The binder covered a patch of a YodL-like protein from Bacillota that combined exposed hydrophobic side chains with a serine-bearing loop and a scattering of charged groups. The starting design, a 65-residue minibinder, met this surface with three helices and their connecting loops. All structures and binding outcomes here are computer predictions, not measurements.

Target sequence: MNGIQIKNNLILYYGNTAGYIDKGRAIVDPMFQNKELSAYLTENKGLELEWRNGTFSCLAEGKLDTEGNLQVLKRCRIHQLKPNTDIMMRFIGYDELTEQFGEPDPANYRIVYDGEVETNDLEELFAKFNLDDPPGYEGHSLSMSDIVELYDEGGSTFHYVDHRGFKEISFQPPEQELHQGPAMNM

Starting binder sequence: SFNVDLEGMTLEELKALVEKIFKEYLGRSASNYLEYVDPGRLPTEEKVKKKLIDDLKILIDEIFN

The predicted pose of the binder on its target:
């Protein structure tokens, strides 16, 4: 019975992700502390063993990647051009837009989604919003000329959907269009 | 004339309509747009057609309404 495995730098203990490997160290939640696991990691695998509280919760919540780095999933807002915006701005690449109209203007955009996402990878988000729109998505499928905002307590980054990939931009939508809460929270 | 049955069109017909609308109403070639709907970014011809139809509905609505 193979109850203990290492896969993609994760330490699996009888179906539980008990820890991970970081530069030759096995970092493991002490809730799994026992002689079998300790011997496997130190004697069989030759790893330095460290017991760290909270490791199991962090891995279960997806807060650590397979290299043990903290992965903080951000929230996502999707901005799309308002109805009655100049039709020539629709489905245009970033370079063409800036040549004709200047930088993307927040006054021309509205938020059509504000919620959780399962990845911070922009191309995965592009695919997601073209396959399965999550609940609360009020716009059209994610398209060229749209803007993907990724944000957390530290602030926002804004990514223009270009004909290939994304262009990170400066984009400060007016507060009333963000609808983050009552104005008194400013 | 603008009650076109988009769902009944072939991929080639949809691309041709996109080219026509871009040139006539957006004043530019559809080349960059058609590259963005490349099968490498959308996994199937069916998904590409759906994307073209969705975007054409937006353009047609905004141009003619």
């Amino acid at each position: 019975m193979n109850g203990i495995q290492i896969k993609n730098n994760l330490i699996l203990y009888y179906g539980n992700t008990a820890g991970y490997i970081d530069k030759g160290r096995a970092i493991v939640d002490p809730m799994f502390q026992n002689k079998e696991l300790s011997a496997y990691l130190t004697e069989n695998k030759g790893l330095e063993l460290e017991w760290r509280n909270g490791t199991f919760s962090c891995l279960a919540e997806g807060k650590l990647d397979t290299e043990g780095n903290l992965q903080v999933l951000k929230r996502c807002r999707i901005h799309q051009l308002k109805p009655n915006t100049d039709i020539m701005m629709r489905f245009i690449g970033y370079d063409e837009l800036t040549e004709q109209f200047g930088e993307p203007d927040p006054a021309n955009y509205r938020i059509v989604y504000d919620g959780e996402v399962e990845t911070n990878d922009l191309e995965e988000l592009f695919a997601k919003f073209n396959l399965d729109d999550p609940p609360g998505y009020e716009g059209h499928s994610l398209s060229m000329s749209d803007i993907v905002e990724l944000y957390d307590e530290g602030g926002s980054t804004f990514h223009y959907v270009d004909h290939r990939g994304f262009k990170e931009i400066s984009f400060q939508p007016p507060e009333q269009e963000l609808h983050q809460g009552p104005a008194m929270n400013m | 004339s603008f009650n076109v049955d988009l769902e009944g069109m072939t991929l080639e017909e949809l691309k041709a309509l996109v080219e026509k609308i871009f040139k006539e109403y957006l004043g530019r070639s559809a080349s960059n747009y058609l590259e963005y709907v490349d099968p490498g970014r959308l996994p199937t011809e069916e998904k590409v057609k759906k994307k073209l139809i969705d975007d054409l509905k937006i353009l047609i609505d905004e141009i003619f309404n």

A script chose the swaps, and each round was built on and compared with the current lead, the best design up to that point. Every swap was in the binder; residues numbered above 65 belong to the target.

Round 1 combined N32G, P39S and L42F, and predicted binding was stronger. In the loop before helix 3, L42 had touched only the target's N130, whereas the larger F42 also reached F126, plausibly a good aromatic partner. In helix 2, G32 gave up the asparagine's hydrogen bond to the target's E96 and most of its contact with H163. The loop residue S39 only grazed the target. No swap could be credited alone, and all three were carried forward.

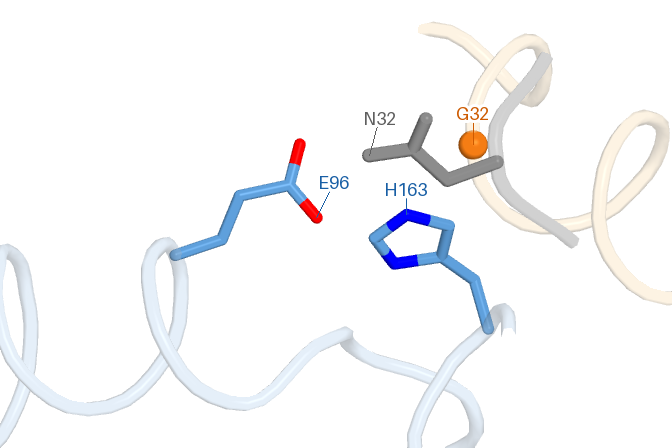
N32G near the target's E96 and H163, with the old side chain in gray, the new one in orange and target residues in blue. In every panel, a dashed line is a polar contact in that particular model; some don't hold up in repeat predictions, and the text doesn't count them.

Round 2 made the single swap D55E, which improved predicted binding. Both versions of this helix 3 residue lay against the target's F91 and hydrogen-bonded to S143. The extra methylene may have let the carboxylate reach the serine more comfortably, but the partners were the same and do not explain the gain. E55 joined the current lead.

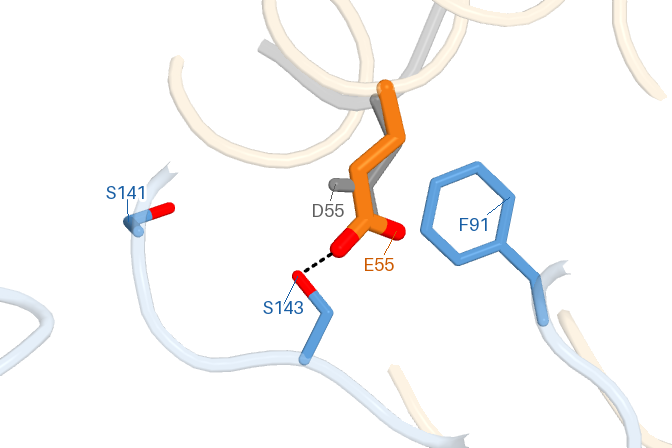
D55E with the target's F91, S141 and S143.

With F42K, K51E and E62P in round 3, the design ranked far worse. K51, in helix 3, had hydrogen-bonded to the target's N130, S141 and S143 and to the backbone of L142; glutamate kept only the bond to S143. K42 took over several of those partners but lost the phenylalanine's contact with F126. P62 removed a salt bridge to the target's R90 and put a helix-breaking residue into helix 3. The current lead was kept.

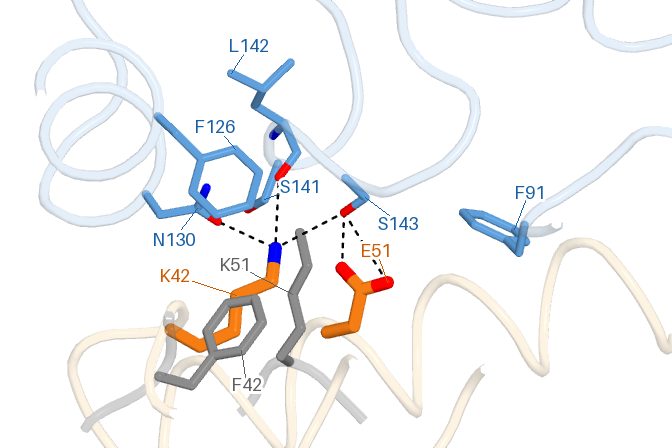
K51E and F42K among the target's F91, F126, N130, S141, L142 and S143.

Round 4 tested K51E alone, and predicted binding was much weaker. Again the hydrogen bonds to the target's N130, S141 and L142 disappeared. Lysine's ammonium group can donate to side-chain and backbone oxygens, while a carboxylate can only accept, so the site probably needed a positively charged donor. This swap was enough by itself to cause a large loss, and it was discarded.

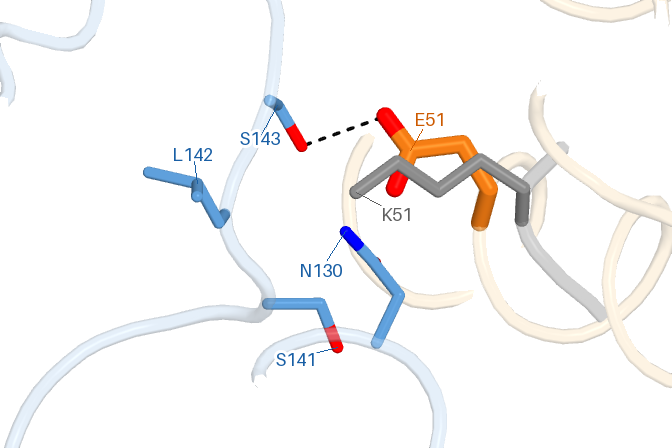
K51E with the target's N130, S141, L142 and S143.

In round 5, V4P, Y36F and D54E gave a better predicted binder. F36, in helix 2, kept the tyrosine's contacts with the target's F126, S143, M144 and H163, giving up only a hydrogen bond to the M144 backbone. In helix 3, D54 had made no lasting contact, but the longer E54 hydrogen-bonded to both the side chain and backbone of the target's S141. Position 4 stayed off the interface, and the binder's K50 gained a salt bridge to the target's D132. The added reach at 54 is a plausible but untested explanation. This design became the current lead.

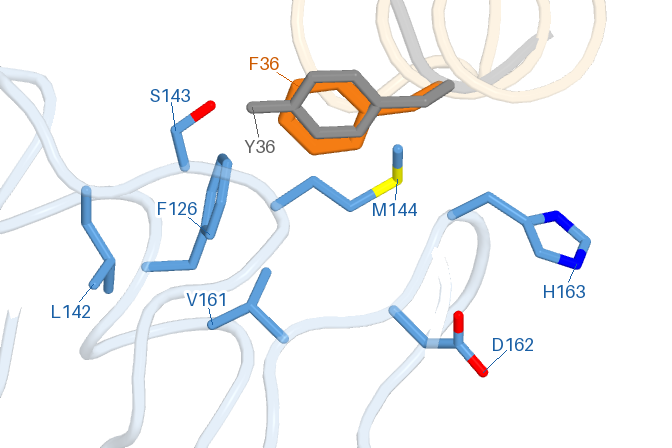
Y36F surrounded by target residues including F126, S143, M144 and H163.

L52I, in round 6, left predicted binding essentially unchanged. Neither isomer at this helix 3 position engaged the target. The salt bridge from the binder's K50 to the target's D132 vanished at no evident cost, and the swap was not kept.

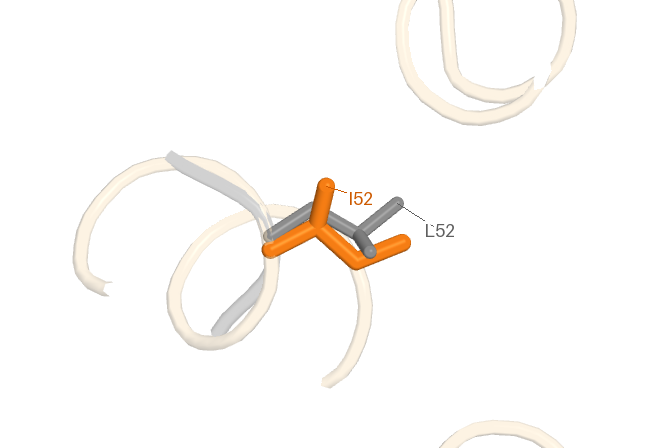
L52I, with no target residue close enough to be drawn.

Round 7 introduced K20E and ranked about the same. This helix 1 position made no consistent contact with the target as either residue, which probably explains why reversing its charge mattered so little. The current lead retained K20.

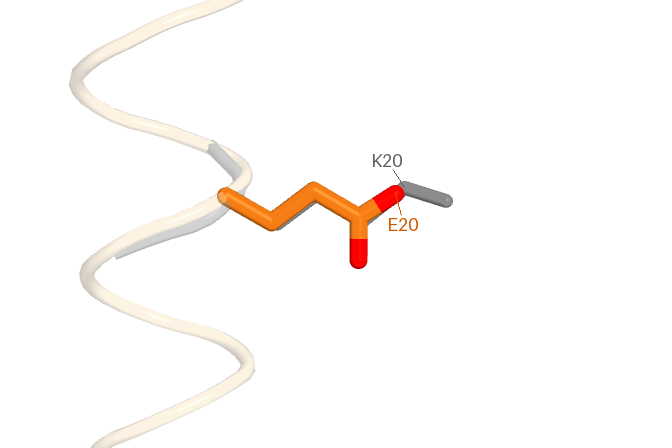
K20E, with no target residue near enough to show.

Round 8 brought G32N, F36Y and P43G, and predicted binding was reduced. N32 regained its hydrogen bond to the target's E96, and Y36 its bond to the M144 backbone, while loop position 43 stayed out of contact. However, the binder's R28 lost hydrogen bonds to the target backbone at R90 and F91, and its R41 lost the one at G165. Restoring polar groups on helix 2, or loosening the loop with glycine, may have shifted how the binder sat. None of the swaps was adopted.

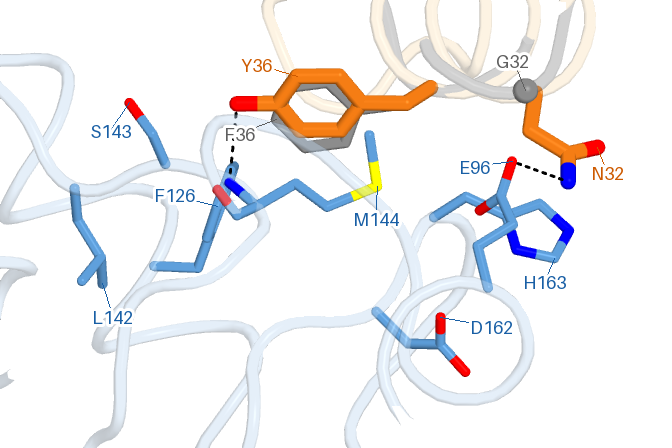
F36Y and G32N with target residues including E96, F126, M144 and H163.

After K23E, S31D and K50Q in round 9, predicted binding was about level. Positions 23 and 31, in helices 1 and 2, were off the interface before and after. The neutral Q50, in helix 3, could not keep the lysine's salt bridge to the target's D132, another sign that this pairing contributed little. The current lead stood.

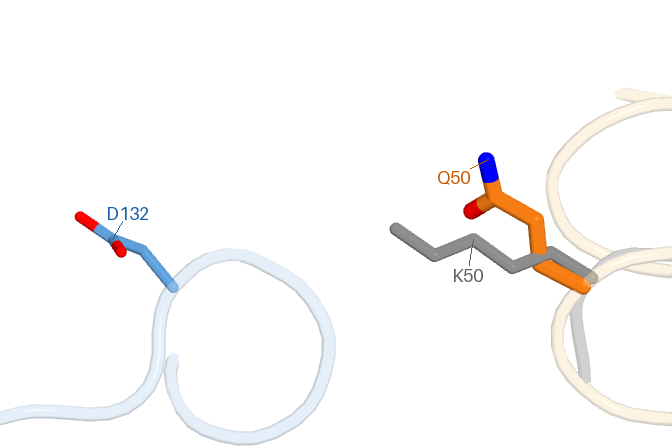
K50Q and the target's D132.

Round 10 tried K57R, with no appreciable change in predicted binding. The swap preserved a positive charge at a helix 3 position where neither side chain held on to the target. It was not carried forward.

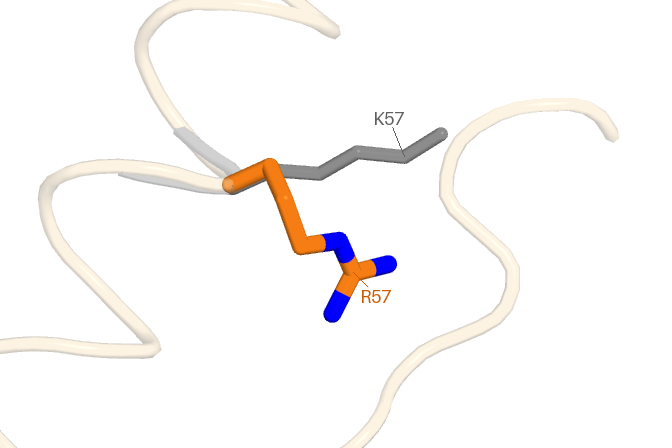
K57R, with no target residue within drawing range.

The V18A design of round 11 ranked much like the current lead. Shrinking this hydrophobic side chain in helix 1 neither made nor removed a target contact, and the valine was retained.

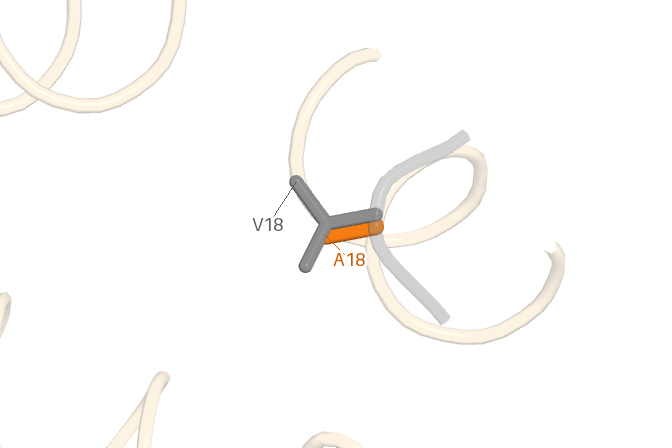
V18A, with no target residue close enough to appear.

Round 12 combined F36Y, E54Q and L59F and produced a far poorer predicted binder. Y36 bonded to the target's M144 backbone but this time lost contact with F126 and S143. Q54 no longer hydrogen-bonded to S141. In helix 3, F59 touched the target's I87 and F91 as leucine had, though its bulk may have displaced its neighbors: the binder's R28 again lost its backbone partners at R90 and F91, and K51 lost its bond to N130. The blame could not be divided, and all three swaps were dropped.

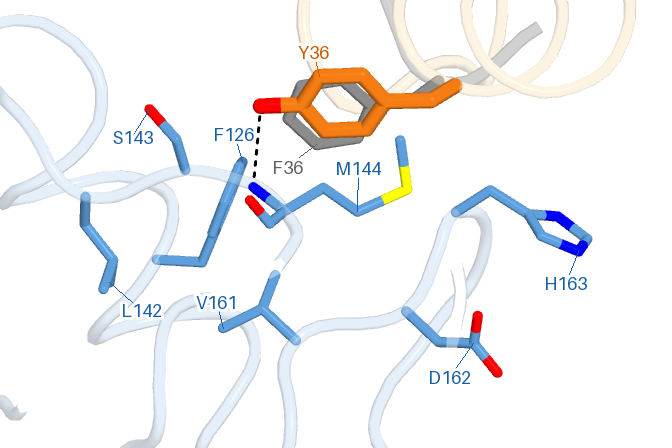
F36Y beside target residues including F126, S143, M144 and H163.

For K50H, E55N and L59D in round 13, predicted binding was much weaker. D59 placed a carboxylate against the target's hydrophobic I87 and F91, where shedding water would be expected to be costly. N55 stayed against F91 but lost the hydrogen bond to S143, and H50 lost the salt bridge to D132. The binder's R28 also let go of the R90 and F91 backbone. Position 59 was the likeliest cause on chemical grounds, though it was not isolated. The current lead stayed in place.

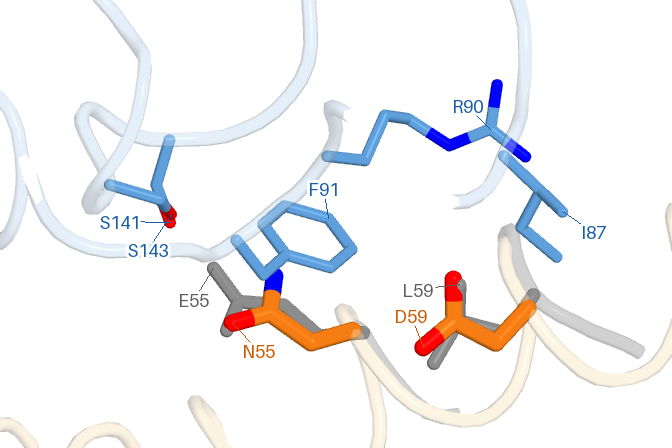
L59D and E55N with the target's I87, R90, F91, S141 and S143.

Round 14 made L26M, E55G and I63L, and predicted binding was roughly unchanged. M26 in helix 1 and L63 in helix 3 both kept hydrophobic contact with the target's I87, and the methionine also reached R90. G55 lost the hydrogen bond to S143 and nearly all contact with F91, while the binder's K51 picked up a bond to S143. Such gains may have compensated, so glutamate at 55, although it had beaten aspartate, was not indispensable in this combination. The swaps were not kept.

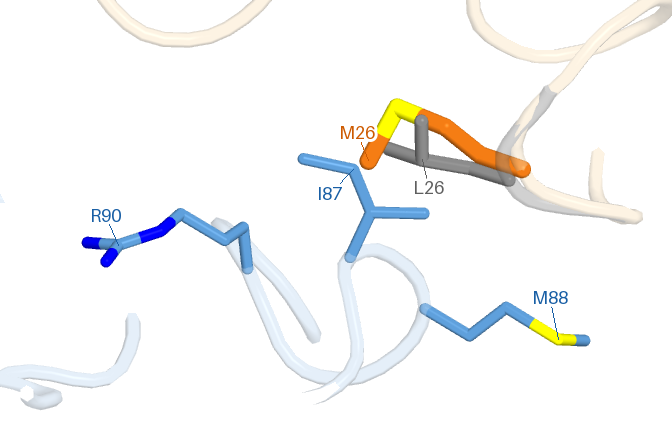
L26M with the target's I87, M88 and R90.

E35L, in round 15, ranked about the same. Glutamate and leucine at this helix 2 position each only brushed the target's H163, apparently too lightly for the difference between a charged and a hydrophobic side chain to count. E35 remained.

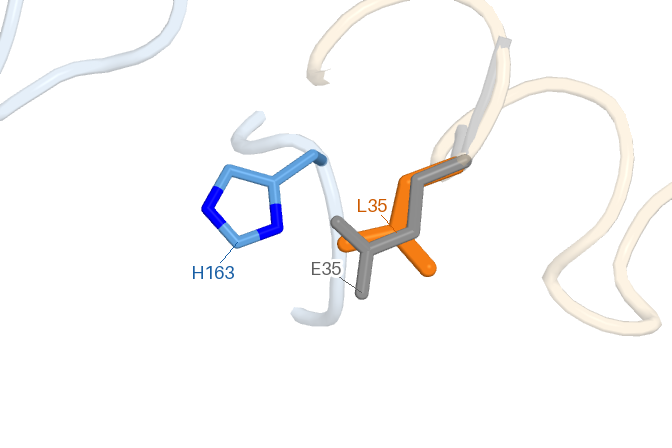
E35L and the target's H163.

In round 16, Y33F, E54D and L59I greatly reduced predicted binding. Each looked conservative, yet each removed a contact. F33, in helix 2, kept the target's F91 but lost M144. The shorter D54 no longer reached S141. I59, which branches closer to the backbone than leucine, kept F91 but lost I87. The binder's R28 also lost its contact with I92 and its bond to the F91 backbone. These losses may have added up, and the design was set aside.

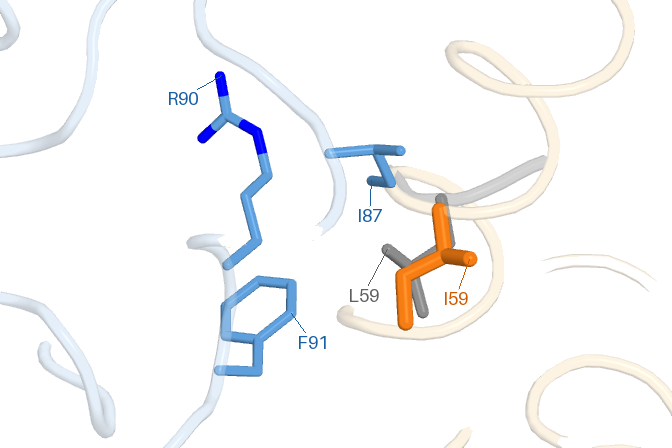
L59I with the target's I87, R90 and F91.

Round 17, with R28V, F36L and L59K, ranked far worse. From the loop after helix 1, R28 had hydrogen-bonded to the target backbone at M88, R90 and F91 and lain against I92; valine, with no side-chain donor, merely touched M88. L36 lost all the contacts that the aromatic ring had made. K59 found hydrogen bonds to the I87 and R90 backbone, but brought a charge to a hydrophobic spot. Any of the three could have been responsible, and none was retained.

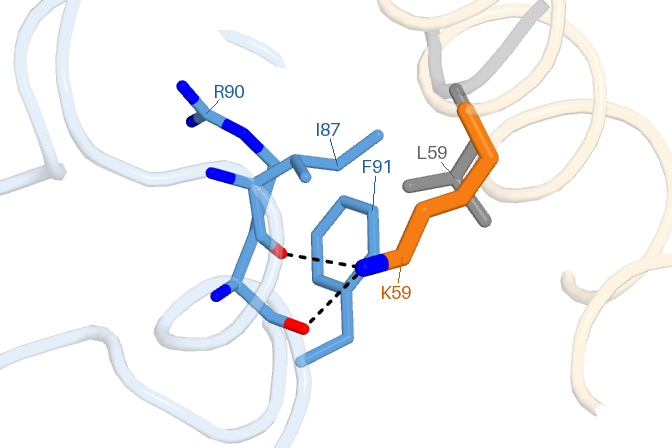
L59K with the target's I87, R90 and F91.

Round 18 tested E62I, and predicted binding held steady. Near the end of helix 3, isoleucine lay against the target's I87 and R90 as glutamate had, without the salt bridge to R90. Either the bridge added little or hydrophobic contact made up for it. The current lead kept E62.

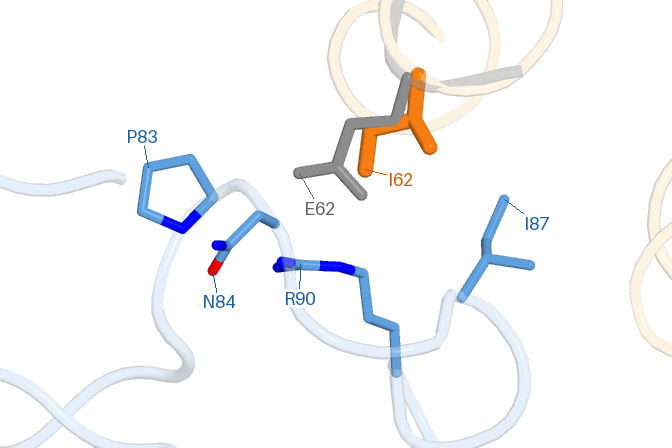
E62I with the target's P83, N84, I87 and R90.

The best design overall was the one from round 5, carrying V4P, N32G, Y36F, P39S, L42F, D54E and D55E. It ranked far better than the start, and its interface was predicted with confidence.

Final binder sequence: SFNPDLEGMTLEELKALVEKIFKEYLGRSASGYLEFVDSGRFPTEEKVKKKLIEELKILIDEIFN

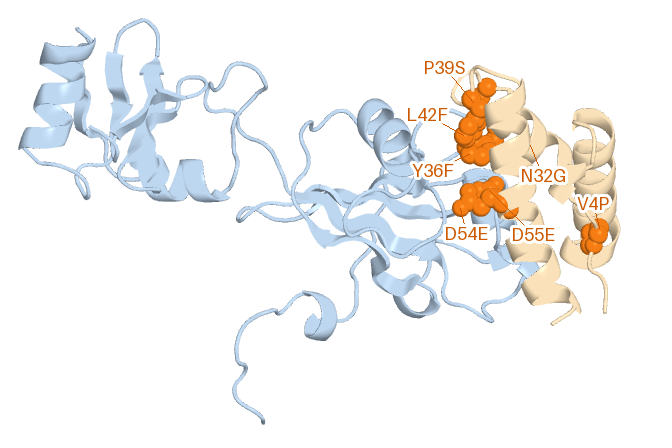
The whole final complex, with the target in pale blue, the binder in pale orange and side chains that differ from the start as orange spheres.

The predictions favored a binder that covered the target's hydrophobic side chains and supplied hydrogen bonds to the loops beside them. The clearest requirement was lysine at binder position 51, donating to the target's N130, S141 and L142. R28 and R41 held on to the target backbone too, with R41 also pairing with E123, although R41 was never varied and R28 never alone. Around the target's I87 and F91, the favored arrangement was L59 flanked by L26, Y33, I58 and I63. Every design that replaced L59 ranked far worse, though always with other swaps present. The best design also set F36 and F42 against the target's F126, and used the reach of glutamate at 54 for S141 and at 55 for S143, where it was preferred to aspartate but could be spared in one combination.

The predictions argued most directly against an acid at 51 and, less directly, against charge or a change of shape at 59, a non-aromatic residue at 36, and loss of the R28 backbone bonds. They were largely indifferent to the salt bridges at 50 and 62 and to the swaps tried alone at positions with little or no target contact.